# Side-chain replacements in a minibinder against LSm3

A methionine on a β-strand lies at the heart of this site on U6 snRNA-associated Sm-like protein LSm3, offering a flexible, nonpolar surface to an 81-residue helical minibinder. All structures and binding outcomes here are computed predictions, not experimental measurements.

Target sequence: MAQVERSSPAAAASTGPSPLGSVTEPFDLIRLSISERVYVKLRGDRELRGTLHAYDGHMNLILGDVEETIYVVDVNDESGSETVRVVKRQSEMLFVRGDSVILVSPPSST

Starting binder: NDIEEALKIDPKDFDSPNIKKAFLNIIFGMVAKRWKTASKKQKKSYLDFLKKLKEKFKDNFSKEELKEIDEVIEELEKDLQ

In silico complex, binder last:
């Protein structure tokens, strides 16, 4: 509550919350990533890389210039061997439903 | 083709002003970019898409947002002439 005022320069820094644990909400990370490239992990072994243009409180996203990567594990029934096949798709825009999002990663900070 | 995926979005998912603004800006940019190299048939398809988009989301967009869509449609129709 700012009460209002206004006022004293340095002494007003009372306490910033020391809140290392309080800044890990997904929306804080997403907010910092607007107009930046992001990595999005979706359910079903799917990943997106694209420019984050918007989000909302349901974690719905609008991405631009999107590369979708789908990892398909093929199992050879005869030998039990596993191979990983990679399918890539491109989209100029993608609307991502929030219920499909596992993780959004901002760009590397440097 | 992938632009038409926007017509599959449930209008109820479009309640956020930030989402609607970004959605429209990207759609307009995609259409404008594709328009530069589109055939006449493709240009008509993009106009049809914008009209369907407006109709599907008319209850979710503000009057100002609907006006923006109309202005883009009119501009592209004039250019198609």
């Amino acid at each position: 509550m700012a009460q209002v005022e206004r006022s004293s320069p340095a002494a007003a820094a009372s306490t910033g919350p020391s809140p290392l644990g309080s800044v890990t909400e997904p929306f804080d990370l997403i907010r910092l990533s607007i107009s930046e490239r992001v990595y999005v992990k979706l359910r079903g072994d799917r990943e997106l890389r694209g420019t984050l243009h918007a989000y909302d409180g349901h974690m719905n996203l609008i991405l631009g210039d999107v590369e979708e990567t789908i990892y398909v594990v093929d199992v050879n029934d005869e030998s039990g061997s596993e191979t990983v096949r990679v399918v890539k798709r491109q989209s100029e825009m993608l609307f991502v439903r929030g219920d499909s999002v596992i993780l959004v990663s901002p760009p590397s900070s440097t | 083709n992938d632009i038409e995926e926007a017509l599959k979005i449930d209008p109820k998912d479009f309640d956020s002003p930030n989402i609607k603004k970004a959605f429209l800006n990207i759609i307009f940019g995609m259409v404008a970019k594709r328009w530069k190299t589109a055939s006449k048939k493709q240009k008509k398809s993009y106009l049809d898409f914008l009209k369907k988009l407006k109709e599907k989301f008319k209850d979710n967009f503000s009057k100002e947002e609907l006006k923006e869509i109309d202005e883009v449609i009119e501009e592209l129709e004039k250019d198609l002439q």

That methionine, Met93, forms a hydrophobic patch with the target's Ile62 and Phe95, bordered by its His53, Asp56, Glu92 and Arg97. The binder covers the patch with helix 2 and the preceding loop. Each binder mutant is compared with the baseline, the best design so far.

## The loop and helix 2 over the target's strands

I9M+R34L is predicted to bind more weakly. In the baseline, loop residue Ile9 rests on target Phe95, and Arg34 in helix 2 forms a salt bridge with target Glu92. Leucine cannot keep that charge pair, a plausible cost, although the mutant has no reliable pose to inspect.

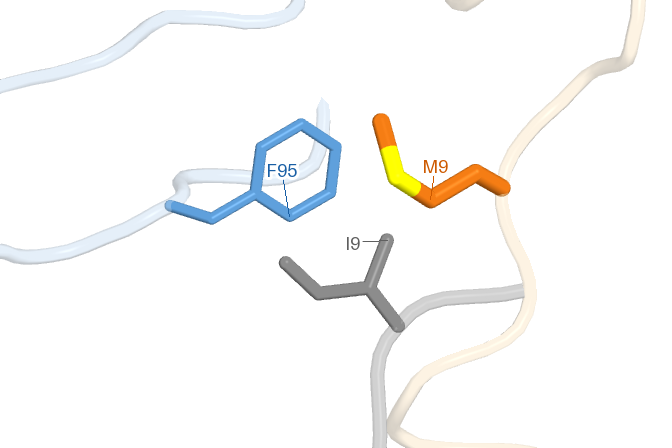
I9M is overlaid on the baseline pose beside target Phe95, with the old side chain gray, the new one orange and the target blue. The close-ups each come from a single predicted structure, whose polar contacts are dashed; a bond that most other predictions lack is treated as absent in the text.

D10H+A22S+Y46L+L53M comes out behind in the prediction and cannot be placed with confidence. Of the replaced residues, only Ala22 in helix 2 steadily touches the target, at His53, Ala54 and Ile62. A hydroxyl may suit that spot poorly, or the helix 3 replacements at 46 and 53 may disturb the fold.

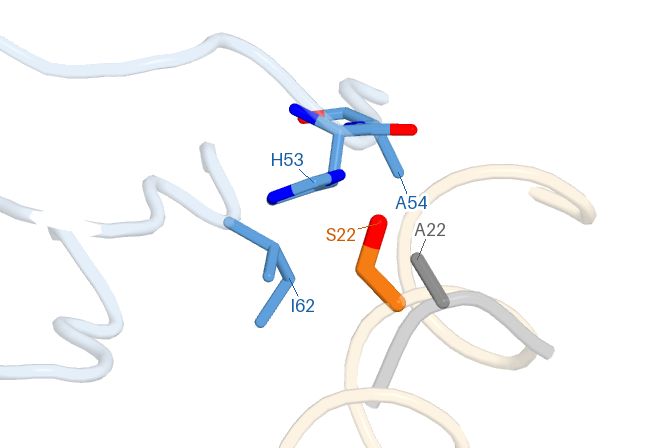
A22S is overlaid on the baseline pose with target His53, Ala54 and Ile62.

Computed binding goes down with D2N+F14L+S16G+A22R, leaving the pose uncertain. Asp2 in helix 1 ordinarily hydrogen-bonds to the backbone of target Glu92, while loop residues Phe14 and Ser16 meet target Phe95 and Asp56. Glycine may loosen the loop, and arginine is probably too large for position 22.

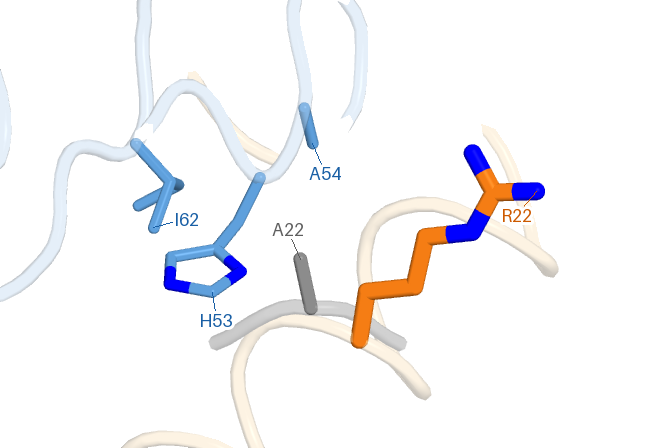
A22R is superimposed on the baseline pose near target His53, Ala54 and Ile62.

The predicted effect of I9A+A22V is negative, and no dependable complex emerges. Alanine offers target Phe95 less surface than isoleucine does, while branched valine may crowd helix 2 against the strands.

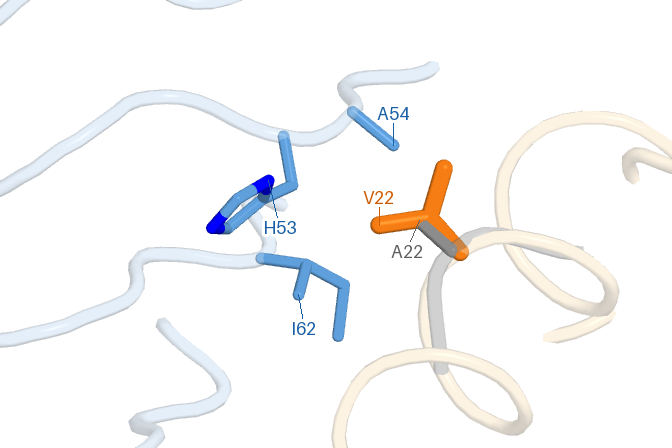
A22V appears on the baseline pose beside target His53, Ala54 and Ile62.

A6I+M30F is predicted to be damaging. Ala6 in helix 1 only grazes target Met93, and Met30 in helix 2 lies against target Glu92 and Met93. Added bulk could overfill this region, though the mutant's placement is too uncertain to show it.

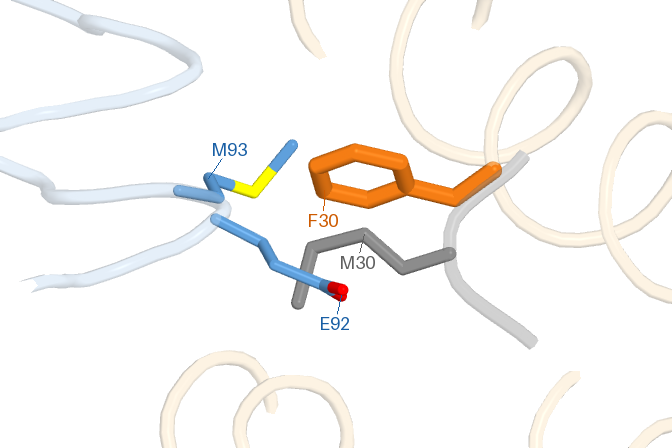
M30F is shown with target Glu92 and Met93.

N18L+I19K+I26L+R34K, all in helix 2, is predicted to bind more weakly, with no settled pose. Baseline Ile19 nestles among target Ala54, Tyr55, Asp56, Asn60, Leu61 and Ile62, where burying a lysine could be costly. Also at stake are the light touch of Asn18 on target Ala54 and Tyr55, the packing of Ile26 and the Arg34 salt bridge.

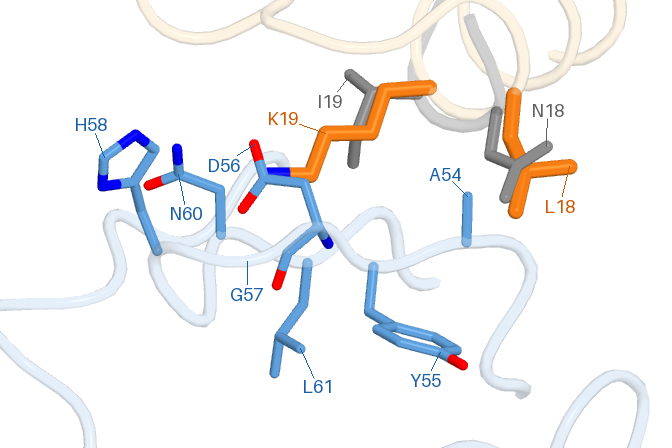
N18L+I19K is overlaid on the baseline pose near target Ala54, Tyr55, Asp56 and Asn60.

With I26T+R34Y, computed binding goes down and the new contacts are unresolved. Threonine is smaller and more polar than Ile26, which covers target His53 and Met93. Tyrosine lacks the charge that pairs with target Glu92, so either loss could matter.

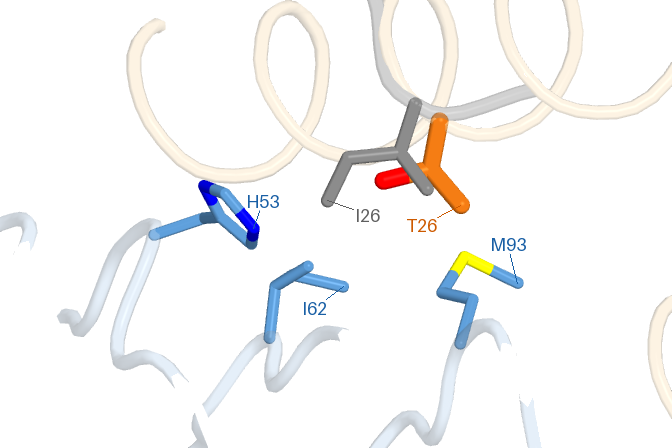
I26T appears on the baseline pose with target His53, Ile62 and Met93.

I19M+F23Y has a negative predicted effect and yields no trustworthy pose. Phe23 in helix 2 sits on target Ile62 and Met93, where a tyrosine hydroxyl might lack a partner. Methionine may also fill the niche of Ile19 less snugly.

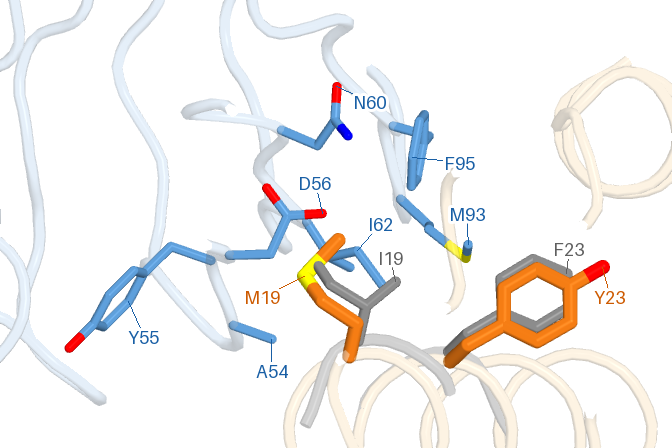
I19M+F23Y is shown among target residues including Tyr55, Ile62, Met93 and Phe95.

A6V+I9A+A22I+M30F comes out behind in the prediction, without a reliable placement. It enlarges side chains facing target Met93 and Ile62 while shrinking one on target Phe95, perhaps combining crowding with lost packing.

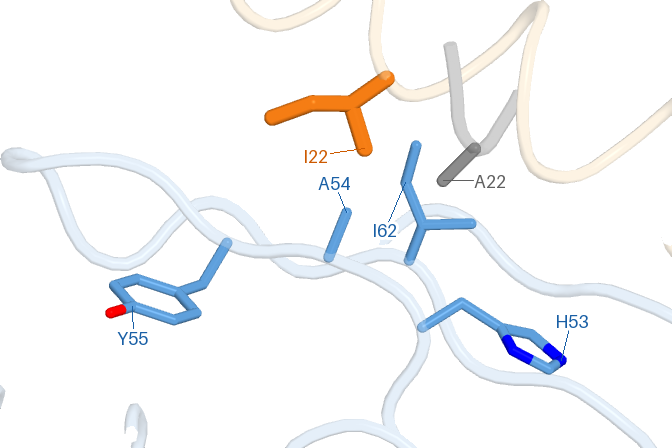
A22I is shown with target His53, Ala54, Tyr55 and Ile62.

## The polar rim

D2L+S16P is predicted to be damaging, and its binding geometry is unclear. A leucine side chain cannot hydrogen-bond to the backbone of target Glu92 as Asp2 does. Proline may reshape the loop where Ser16 meets target Asp56.

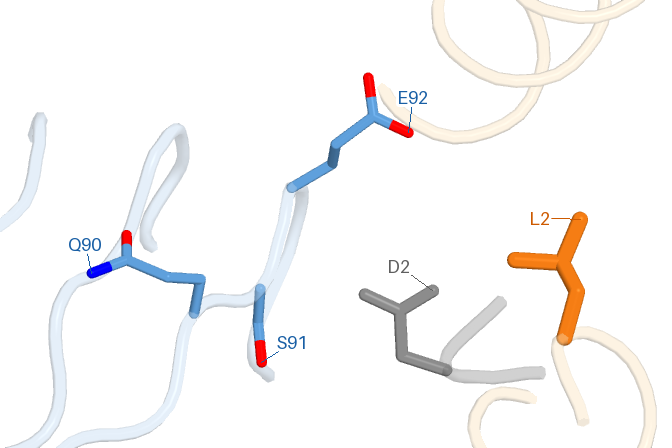
D2L is overlaid on the baseline pose beside target Gln90, Ser91 and Glu92.

Computed binding falls with D13Y+A22N, again without a defined pose. Loop residue Asp13 leans on target Phe95 and pairs with target Arg97. Tyrosine gives up that charge, while asparagine brings polar bulk to position 22, and either could be responsible.

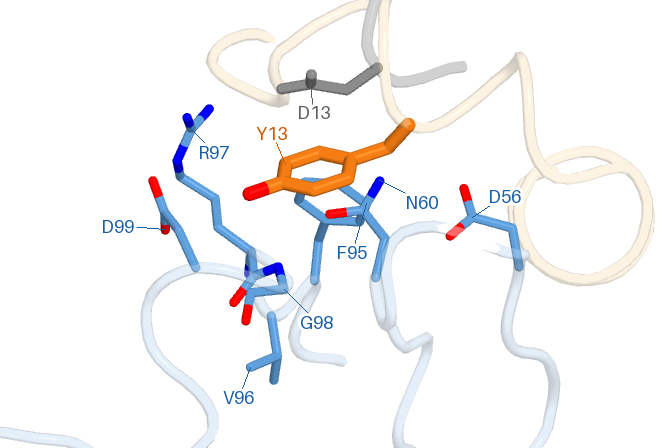
D13Y is superimposed on the baseline pose near target Asn60, Phe95 and Arg97.

I26L+K33R is predicted to bind more tightly and becomes the baseline. In helix 2, Leu26 keeps the contacts with target His53 and Met93 and also reaches target Ile62. Arg33 preserves the lysine's salt bridge to target Glu92. Leucine's shape or arginine's broader charged group may fit better, but their contributions are not separated.

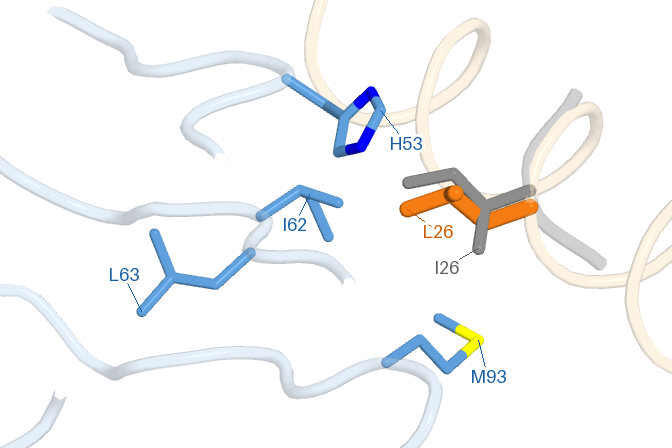
I26L is shown with target His53, Ile62, Leu63 and Met93.

## The binder's periphery and the methionine patch

I3L+D15Q comes out far ahead in the prediction and is carried forward. Neither position 3 in helix 1 nor position 15 in the loop steadily touches the target, before or after. The pose shifts, and Asp2 meets target Ser91 and regains its hydrogen bond to the backbone of target Glu92, despite nearing that residue's like charge. These contacts do not readily explain so large a gain.

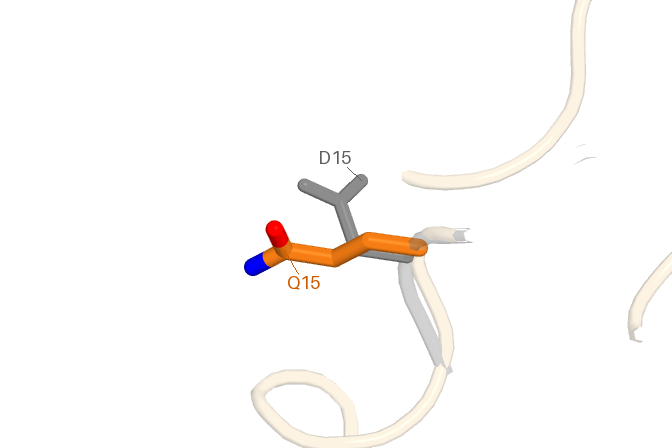
D15Q is shown with no target residue close enough to draw.

Computed binding goes up with K8N+I27A+M30V+K40R, which becomes the baseline. In helix 2, the smaller Ala27 still touches target Met93, while Val30 leaves it and keeps target Glu92. Positions 8 and 40 make no lasting contact.

Elsewhere, Ala6 settles onto target Met93, Asp13 packs against target Arg97, and Asn18 hydrogen-bonds to the backbone of target Tyr55, while Asp2 loses its packing and hydrogen bond. Smaller side chains may let the binder seat more closely.

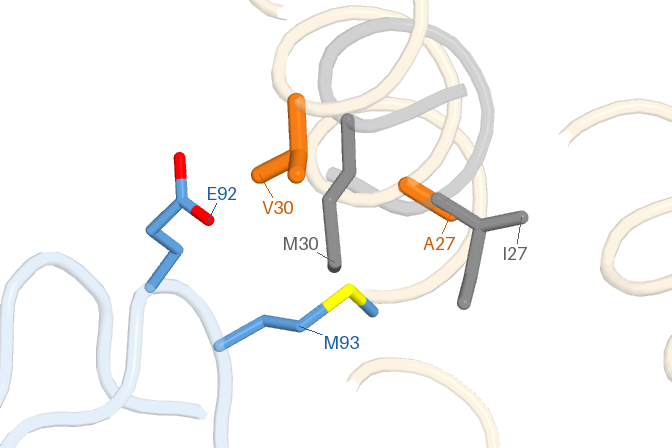
I27A+M30V is shown with target Glu92 and Met93.

## The loop and the surrounding helices

I9V+S16A is predicted to bind more weakly. Val9 still meets target Phe95, and Ala16 still meets target Asp56, so the contacts offer no clear explanation. The missing methyl group or hydroxyl may matter.

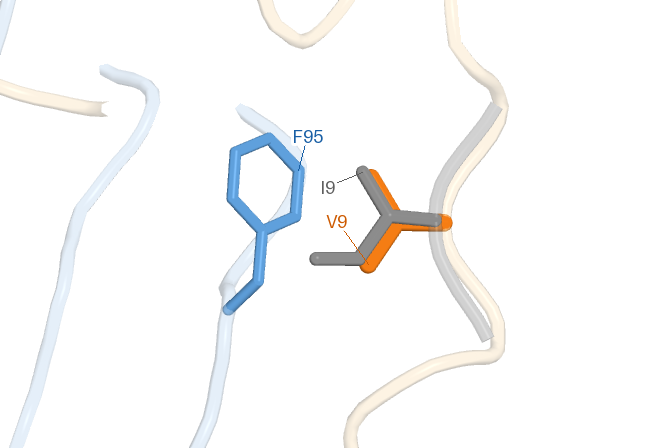
I9V is shown beside target Phe95.

Q15D+A27I+V30M+R33K, which restores starting residues, has a negative predicted effect. Ile27 and Met30 both touch target Met93, Lys33 only brushes target Glu92, and Asp15 has no steady partner. The contacts recently gained by Ala6, Asp13 and Asn18 disappear, consistent with bulk on helix 2 hindering close seating.

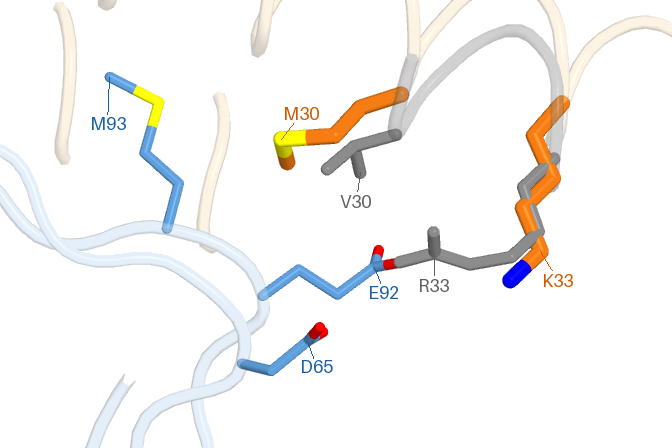
V30M+R33K is shown with target Asp65, Glu92 and Met93.

D13Y+S16A comes out behind in the prediction. Tyr13 keeps target Phe95 and adds target Asn60, but forfeits the salt bridge to target Arg97. In the shifted pose, Ala16 scarcely reaches target Asp56, and Ile19 loses target Leu61 and Phe95. Renewed contacts from Asp2 apparently do not compensate.

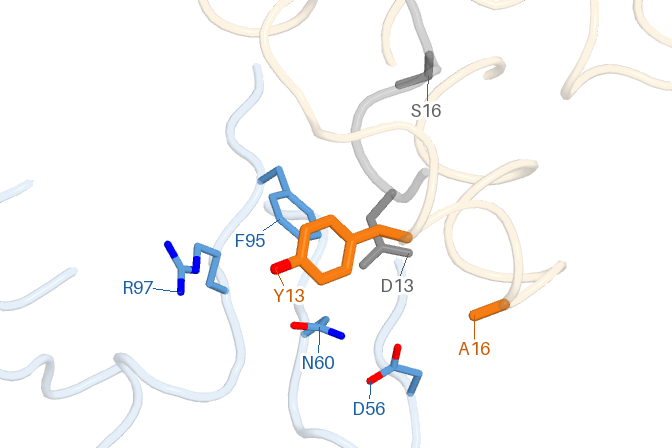
D13Y+S16A is shown with target Asp56, Asn60, Phe95 and Arg97.

I9V+F14L is predicted to be severely damaging, and no reliable pose remains. Ile9 rests on target Phe95, whereas Phe14 has no steady target contact in this baseline. Because the earlier mutant containing I9V keeps its pose, Phe14 may support the loop from within.

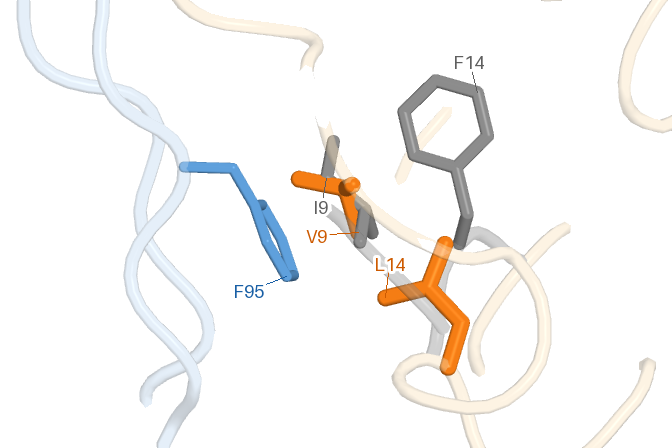
I9V+F14L is shown beside target Phe95.

L47I+E64K is predicted to be tolerated, with about the same computed binding, and is not retained. These binder positions, in helices 3 and 4, make no steady target contact in either form. Ser16 gains a hydrogen bond to target Asp56 without evident benefit.

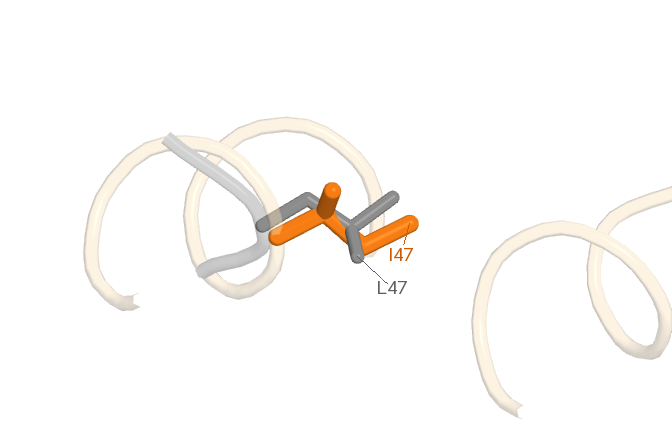
L47I is shown with no target residue within drawing range.

## The whole interface

The best design carries I3L+K8N+D15Q+I26L+I27A+M30V+K33R+K40R. It has a confidently modelled interface and is predicted to bind far more tightly than the starting binder.

Final binder: NDLEEALNIDPKDFQSPNIKKAFLNLAFGVVARRWKTASRKQKKSYLDFLKKLKEKFKDNFSKEELKEIDEVIEELEKDLQ

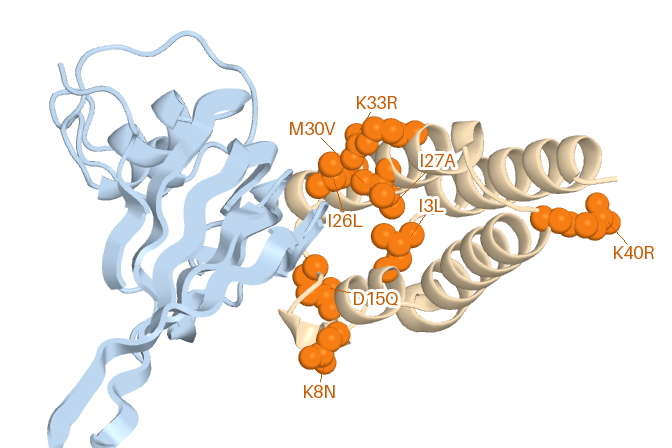
The final complex shows the target in pale blue and the binder in pale orange, with side chains that differ from the start as orange spheres.

The predictions favor a hydrophobic face on helix 2, with Ile19, Phe23 and Leu26 spanning the target's patch around Ile62 and Met93. Small side chains accompany them: alanine at 6, 22 and 27, and valine at 30. In the loop, they favor Ile9 on target Phe95, an acidic Asp13 opposite target Arg97, and retention of Phe14 and Ser16. Asn18 bonds to the backbone of target Tyr55, while Arg33 and Arg34 complement target Glu92. Leu3 and Gln15 are favored together despite lacking direct contacts.

The predictions disfavor bulk or polarity at binder position 22, charge at 19, a shorter side chain at 9, crowding around target Met93, and loss of the rim's salt bridges. Since every mutant combines replacements, these preferences for individual positions remain inferences.